Reading an antibody interface with a bacterial RNA methyltransferase

The antibody Fv studied here covers a surface of a bacterial RNA methyltransferase where strands and their neighbouring loops form a patch rich in methionine and aromatic side chains, with charged residues around its rim. Every structure and binding outcome below is a computed prediction, with no measured affinity behind it.

Target sequence: MAFDEELAARVRRYFQRKEVAFDEKRMMGGLCFMVDEKMCLGVSEDRLMVRLDSTDVVKLVDRPGAAPMDFTDRPMKGFFWVYKEGISTSKDLTFWIEKALAFNLFAKASKKKKKPSK

Starting antibody: VH: QVQLQQSGPRLVRPSQTLSLTCAISGDSIDEEFENWSWIRQSPSRGLEWLGRTYYDSRWHNDYAVSVKSRITVNPDTSRNQFTLQLNSVTPEDTALYYCARSDTFFGTFDIWGQGTLVTVSS VL: QSALTQPASVSGSPGQSITISCTGTSSDVGNLKYLSWYQQHPDKAPKVLLYEVIRRVSGVSSRFSGSKSGNTASLTISGLQAEDQADYHCSSYANSKHFVFGGGTKLTVL

Here is the predicted structure of the unmutated complex.
């Protein structure tokens, strides 16, 4: 499996409960949760991918299960892996989801948004 | 289902420009965290990555050192395709050319075109 | 002069396990963290099997597994089948902006 279906279901249930509008996009290696047409969170096997403000990296890198993402391109600021020990409880998972949602409000989409016309 | 369809001439004379096109269906060329590469294969060199284009707030390119002075990879968002131009070709550029999609996170080529055998000969 | 070295060929009988190695020969490929494996049948484009050394692409049989020790990554194929006869390539990210492929390994079944 490219991603843990139970972990994805935990994220999905949280978004539904909080009435967050989202889409799911499959990719090689996982599942991405798109919020406001921007990547917000992902699930790859049993780990969570979290997109955060780059200033949070220093504050959060020492949390249980957190690891900065190394990329095959340039370092992508604000992306973290969060492993099992950091998302085992509902409280722990909620912490990371809410951090990602807070950043999502300010994240830039790589594409220009299509403006509703009419 | 994402598919890559290649087109372009199969015979090119030395000193001319090799030009190939890769058309994308089932995906958009400007998708965040997706990269679009050209890769070639020959008996003497095996598989060889040539370069890529990708969109992240603007278009970016990266090229292999071996061809950097001669290569251009251009995206075309209106046609949802990307091209390879390789200038000043020699018979050593004879190869099977592939386009391929990869992602920024793992650097893995998960979708490939059908391949185009290009012969450089007079 | 590839930065990734593979044996030119390996062989095995149906039902056996075989291993194909991929060794980093320069600092350009680092510790092989982003190493992928591809299968290529004759006249076909390569098909990705594994990424990040050990992770299987969705739909790839569990008969294919990956490992790494030092600067050598390995692809192991268990329960060898006739359709496994193909060329196998490793690939890695290099120097932050480039990709390299190993020379390829021809697997012969029987």
């Amino acid at each position: 499996m490219a991603f843990d279906e139970e972990l994805a279901a935990r994220v999905r249930r949280y978004f539904q409960r909080k009435e967050v509008a989202f889409d799911e996009k499959r990719m090689m290696g996982g599942l991405c949760f798109m919020v406001d047409e921007k990547m917000c969170l992902g699930v790859s096997e049993d780990r969570l991918m979290v997109r955060l403000d780059s200033t949070d990296v220093v504050k959060l890198v020492d949390r249980p299960g957190a690891a900065p993402m190394d990329f095959t391109d340039r370092p992508m600021k604000g992306f973290f892996w969060v492993y099992k020990e950091g998302i085992s409880t509902s409280k722990d998972l909620t912490f990371w989801i809410e951090k990602a949602l807070a950043f999502n409000l300010f994240a830039k989409a790589s594409k220009k948004k299509k403006k509703p016309s009419k | 289902q994402v598919q890559l369809q290649q087109s372009g001439p199969r015979l090119v004379r030395p000193s001319q420009t090799l030009s190939l096109t890769c058309a994308i269906s089932g995906d958009s060329i400007d998708e965040e965290f997706e990269n679009w590469s050209w890769i070639r294969q020959s008996p003497s060199r095996g598989l060889e990555w040539l370069g890529r284009t990708y969109y992240d707030s603007r278009w970016h390119n990266d090229y292999a050192v071996s061809v950097k002075s001669r290569i251009t990879v251009n995206p075309d968002t209106s046609r949802n395709q990307f091209t390879l131009q390789l200038n000043s070709v020699t018979p050593e550029d004879t190869a099977l050319y592939y386009c391929a999609r990869s992602d920024t996170f793992f650097g893995t080529f998960d979708i490939w075109g059908q391949g185009t055998l290009v012969t450089v000969s007079s | 002069q590839s930065a990734l070295t593979q044996p030119a060929s390996v062989s095995g009988s149906p039902g056996q396990s075989i291993t194909i190695s991929c060794t980093g020969t320069s600092s350009d490929v680092g510790n092989l963290k982003y190493l992928s494996w591809y299968q290529q049948h004759p006249d076909k484009a390569p098909k990705v099997l594994l990424y990040e050394v050990i992770r299987r692409v969705s739909g790839v049989s569990s008969r294919f597994s990956g490992s790494k020790s030092g600067n050598t990554a390995s692809l192991t194929i268990s329960g060898l089948q006739a359709e496994d006869q193909a060329d196998y390539h490793c690939s890695s990210y290099a120097n932050s902006k480039h990709f390299v492929f190993g020379g390829g390994t021809k697997l012969t079944v029987l």

Antibody residues are marked HC (heavy chain) or LC (light chain), and unmarked residues belong to the target. Numbering is sequential along each chain rather than by an antibody scheme. Each variant is built on, and compared with, the best design so far, called the parent sequence.

HC F105, in CDR-H3, lies against M27, M39, M49, M69, M76 and F79, while LC Y34, in CDR-L1, rests on the D70–T72 loop and hydrogen bonds to its backbone. What does HC F105S + LC Y34D do? Predicted affinity falls sharply, and the variant is dropped. No reliable pose emerges. Losing both rings probably removes much of the packing, and the new aspartate may repel D70.

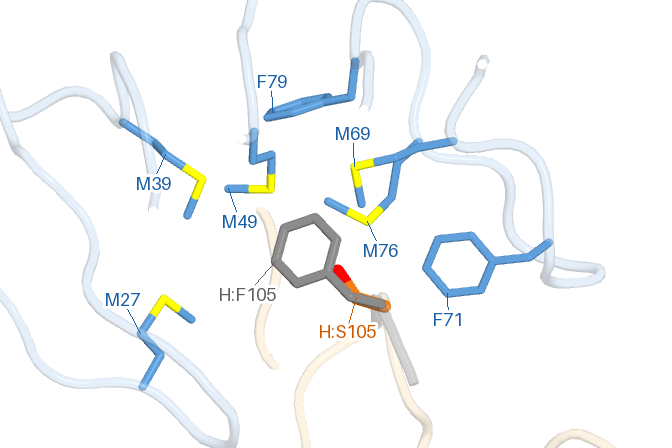
HC F105S among target residues including M27, M49 and F79, with the old side chain gray, the new one orange and the target's residues blue. Throughout, dashed lines are the polar contacts of just the one model drawn; the description keeps to bonds found in a majority of the models.

Also in CDR-H3, HC D103 grazes M28 and HC F106 contacts M28 and W81. How does HC D103Y + F105Y + F106I fare? It is expected to hurt badly. The complex cannot be placed with confidence, so a buried hydroxyl at HC 105 or the missing ring at HC 106 are only possible causes.

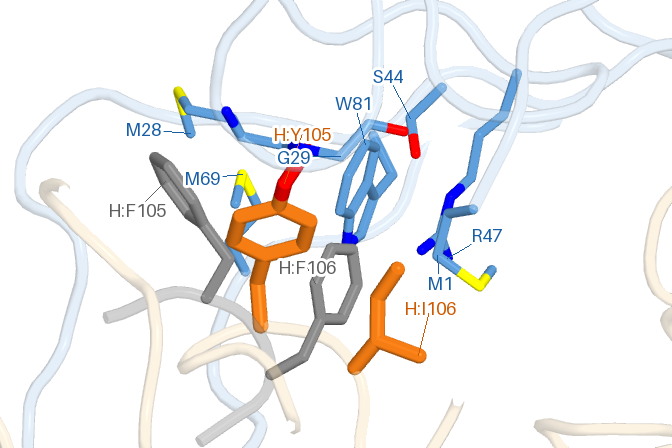
HC F105Y + F106I with target M28, G29, M69 and W81.

The framework residue LC Y51 leans on M28 and G29, and LC Y93, in CDR-L3, on T72 and D73. What follows from HC D103M + LC Y51S + LC Y93H? Predicted affinity falls steeply, leaving no dependable structure. Shrinking both tyrosines may loosen the hold on separate target loops at once.

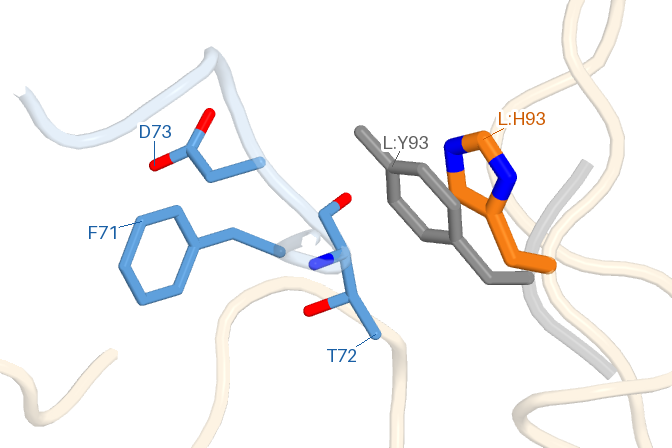
LC Y93H, laid onto the earlier design's pose, with target F71, T72 and D73.

HC E31, in CDR-H1, forms salt bridges with K25 and K111, HC R52, in CDR-H2, pairs with D73, and HC T108, in CDR-H3, touches M28. What about HC E31T + R52S + T108V? This is expected to hurt greatly, and the pose becomes uncertain. The neutral replacements cannot keep those salt bridges, a plausible cost, though the valine may contribute too.

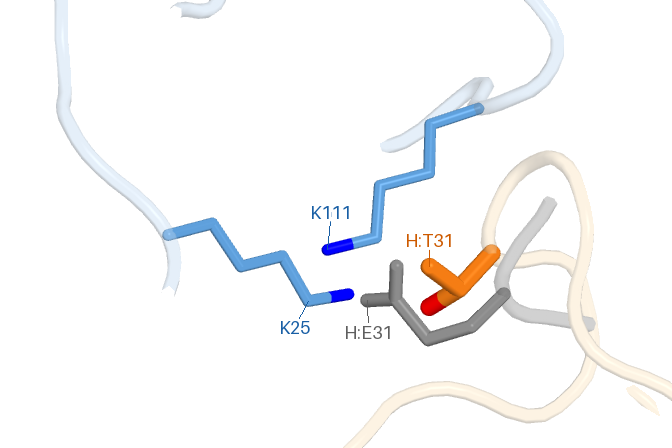
HC E31T with target K25 and K111.

HC S57, in CDR-H2, has no stable target contact, LC E52, in CDR-L2, pairs with R47, and LC Y93 still covers T72 and D73. Does HC S57H + LC E52D + LC Y93I help or hurt? Predicted affinity falls, so the starting design remains the parent sequence. HC H57 hydrogen bonds to the backbone of A109 and S110, and LC D52 keeps the salt bridge, but LC I93 only brushes T72 and D73. A branched side chain may fit that loop poorly, or the shorter acid may pair less comfortably.

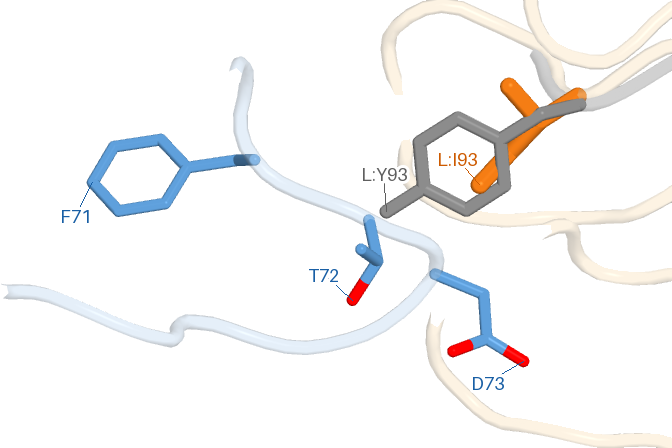
LC Y93I with target F71, T72 and D73.

HC E31Y + F105L replaces the acid paired with K25 and K111 and the ring in the methionine patch. What is the effect? It is expected to hurt and is set aside. HC Y31 lies against K25 and M34, while HC L105 reaches F71 but lets go of M39, M76 and F79. A new salt bridge from HC D27 to K25 apparently cannot offset the lost charge pairs and narrower coverage.

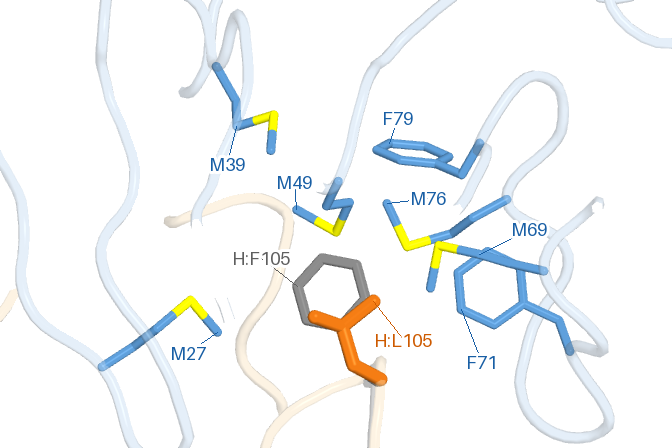
HC F105L with target residues including M39, F71, M76 and F79.

HC T104, in CDR-H3, makes a backbone hydrogen bond to T72 and touches M76, and LC Y93 meets the same loop at T72 and D73. Where does HC T104S + LC Y93P lead? Predicted affinity rises, and both edits enter the parent sequence. HC S104 hydrogen bonds to R74 and nestles against R74 and M76, while LC P93 makes no lasting contact. Serine may let the target loop approach differently, and proline may stiffen CDR-L3, but their shares cannot be separated.

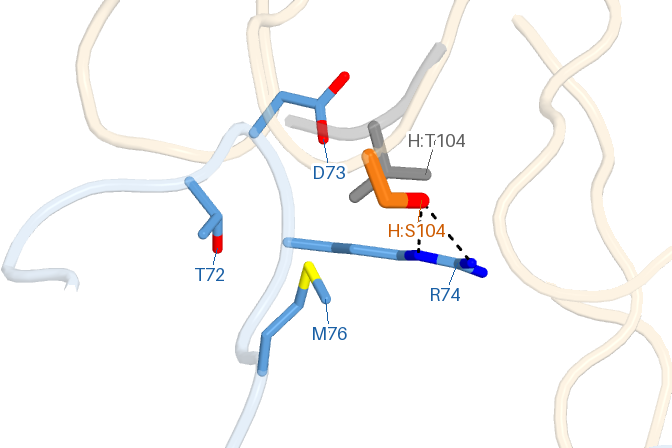
HC T104S with target T72, D73, R74 and M76.

In this parent sequence LC Y34 only skims D70, HC S57 has no regular partner, and HC F105 occupies the methionine patch. What happens with HC S57D + HC F105R + LC Y34F? The combination is expected to help and is carried forward. HC R105 keeps the methionine contacts but not F79, LC F34 settles on D70, F71 and T72, and HC D57 remains unengaged. Hydrogen bonds also appear from HC N35 to R74 and from HC S104 to D73. Arginine's long hydrocarbon stem may suit flexible methionines, although the gain could equally come from the closer fit along the D70–R74 loop.

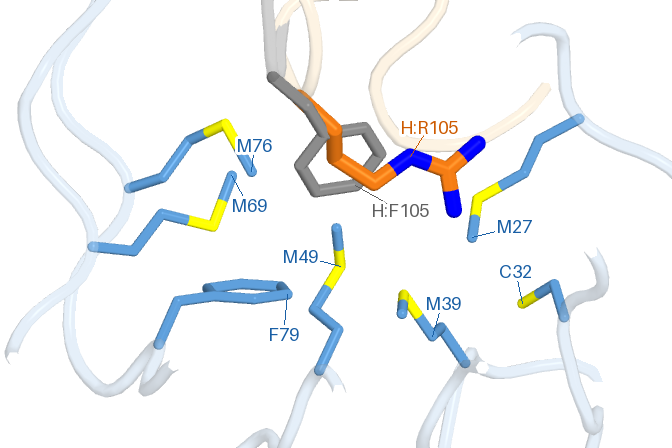
HC F105R with target residues including M27, M39, M49, M69 and M76.

HC F33, in CDR-H1, sits on M39, M76 and F79, and HC Y54, in CDR-H2, on R74. How does HC F33R + Y54F compare? Predicted affinity falls a long way, and no trustworthy pose remains. Arginine at HC 33 may bring an unpaired charge onto a nonpolar surface near R51, though the lost hydroxyl at HC 54 could also matter.

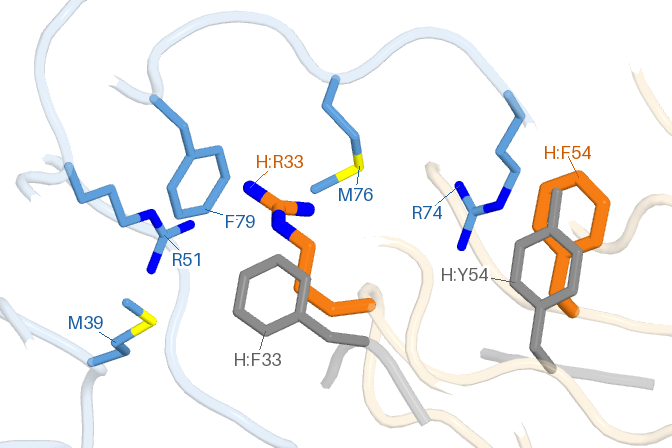
HC F33R + Y54F with target M39, R51, R74, M76 and F79.

HC R105 spans the methionines, while LC R55, in CDR-L2, forms a salt bridge with E45 close to the like-charged R47. What comes of HC R105F + LC R55F? It is expected to hurt, so both arginines stay. HC F105 regains F79, but LC F55 merely rests against E45, and the hydrogen bonds from HC N35 to R74 and HC S104 to D73 vanish. These polar losses seem to outweigh the added packing.

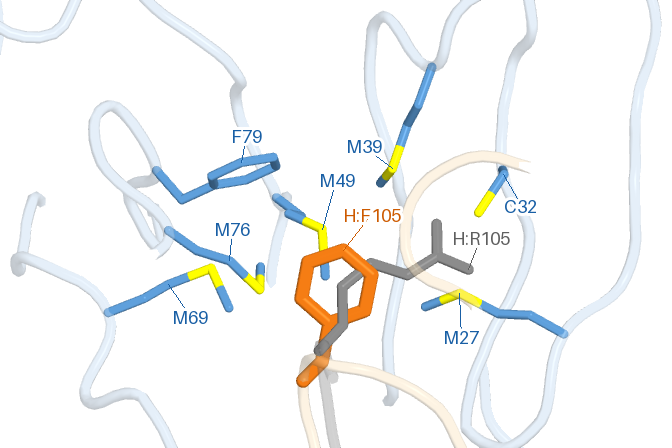
HC R105F with target residues including M27, M49, M76 and F79.

LC F34 lies along D70–T72, LC P93 now touches T72 and D73, and HC R105 holds the methionine patch. What if they revert, through HC R105F + LC F34Y + LC P93Y? Predicted affinity falls, and the reversions are discarded. The tyrosines hydrogen bond to D70 and the D73 backbone, yet the bonds from HC N35 to R74 and HC S104 to T72 are lost. The restored rings may seat this loop less favorably against the heavy chain.

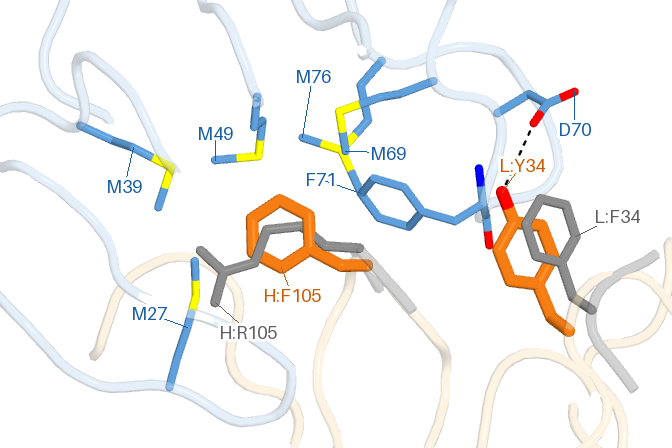
HC R105F + LC F34Y with target residues including M49, M69, D70 and F71.

HC D110, in CDR-H3, contacts M28, and LC F34 contacts D70, F71 and T72. What does HC D110Y + LC F34Y bring? A large fall in predicted affinity results. HC Y110 still meets M28 and LC Y34 bonds to the D70 backbone, but the pose shifts, HC R105 leaves M27 and HC S104 loses its bond to D73. Extra bulk at either site may push the antibody out of register.

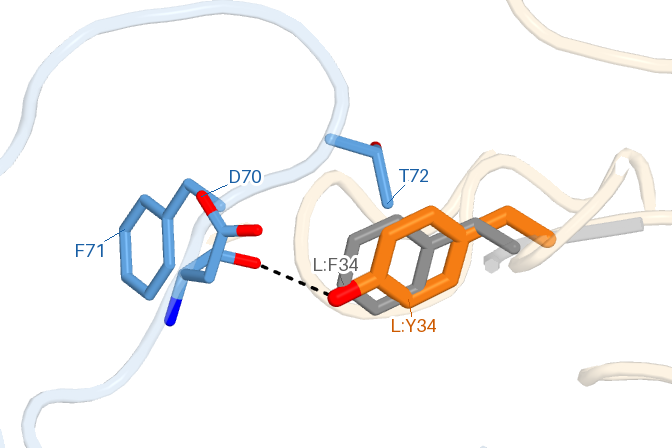
LC F34Y with target D70, F71 and T72.

Beside HC R105 in the methionine patch, HC F106 now covers M27, M28, G29 and M49. How does HC R105V + F106M turn out? It is expected to hurt severely, and the parent sequence stands. HC V105 touches M49, M69 and W81 but not M27, M39 or M76, and HC M106 keeps only M28 and G29. Together they probably leave the patch underfilled.

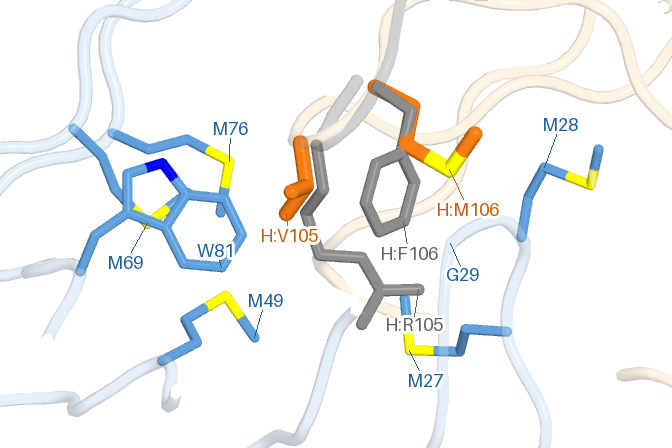
HC R105V + F106M with target residues including M27, M28, M49 and W81.

HC E34, in CDR-H1, forms a salt bridge with K25, whereas LC L35, in CDR-L1, has no consistent target contact. What is the result of HC E34L + LC L35V? Predicted affinity rises, and both edits are kept. HC L34 just grazes R74, LC V35 remains without a partner, and the HC F33 backbone gains a hydrogen bond to R74. The edited side chains' own contacts do not explain the gain, which may reflect a change in loop shape.

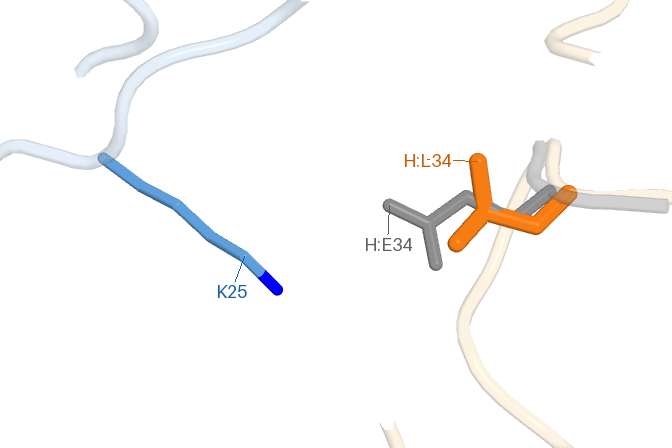
HC E34L with target K25.

LC F34 rests on D70–T72, LC Y51 on M28, and LC F99, in CDR-L3, on D73. What about LC F34Y + Y51P + F99V? This is expected to hurt heavily and is not kept. No convincing pose is found. Proline may distort the framework next to CDR-L2, and removing the rings at LC 51 and LC 99 probably costs packing.

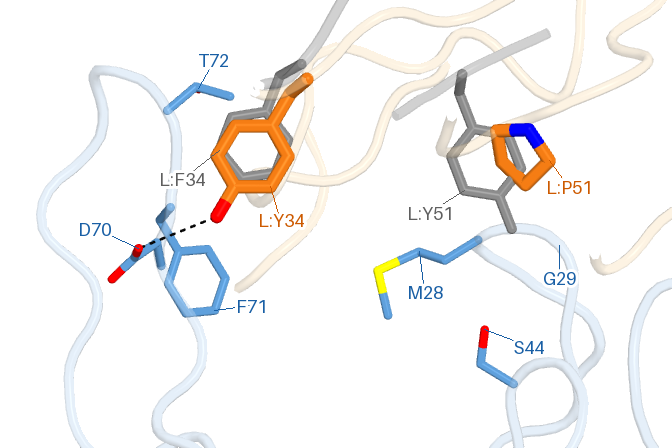
LC F34Y + Y51P with target residues including M28, G29, D70 and F71.

The best design overall carries HC E34L + S57D + T104S + F105R and LC Y34F + L35V + Y93P. Its predicted affinity is far above that of the start, and its interface is modelled with confidence.

Final antibody: VH: QVQLQQSGPRLVRPSQTLSLTCAISGDSIDEEFLNWSWIRQSPSRGLEWLGRTYYDDRWHNDYAVSVKSRITVNPDTSRNQFTLQLNSVTPEDTALYYCARSDSRFGTFDIWGQGTLVTVSS VL: QSALTQPASVSGSPGQSITISCTGTSSDVGNLKFVSWYQQHPDKAPKVLLYEVIRRVSGVSSRFSGSKSGNTASLTISGLQAEDQADYHCSSPANSKHFVFGGGTKLTVL

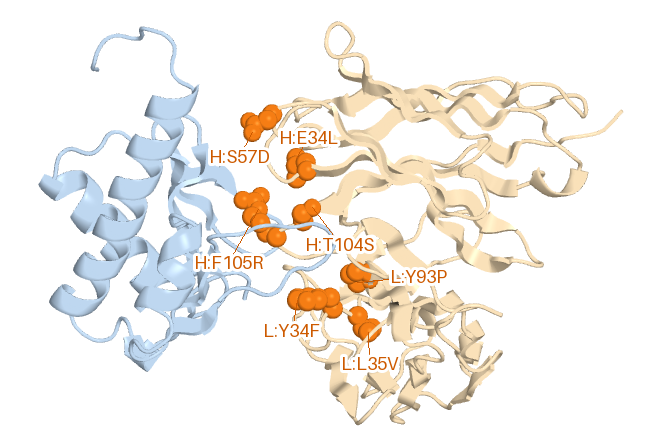
The whole final complex, with the target pale blue, the binder pale orange and side chains that differ from the start as orange spheres.

Against this target, the predictions favor broad coverage of the methionine patch: a long side chain at HC 105, arginine in the best design, flanked by aromatic rings at HC 33, HC 106 and LC 51. Along the D70–R74 loop they favor phenylalanine at LC 34, proline at LC 93 and small hydrogen-bonding residues at HC 35 and HC 104. At the rim, the best design pairs HC E31 with K25, HC E32 with K38 and R51, HC R52 with D73, LC K33 with D70, LC E52 with R47 and LC R55 with E45, while the acid at HC 34 appears dispensable.

The predictions disfavor variants that shorten HC 105, replace the flanking rings, restore tyrosine at LC 34, enlarge HC 110 or strip several rim charges together. Because every variant combines edits, these preferences are firmer for the combinations than for any single residue.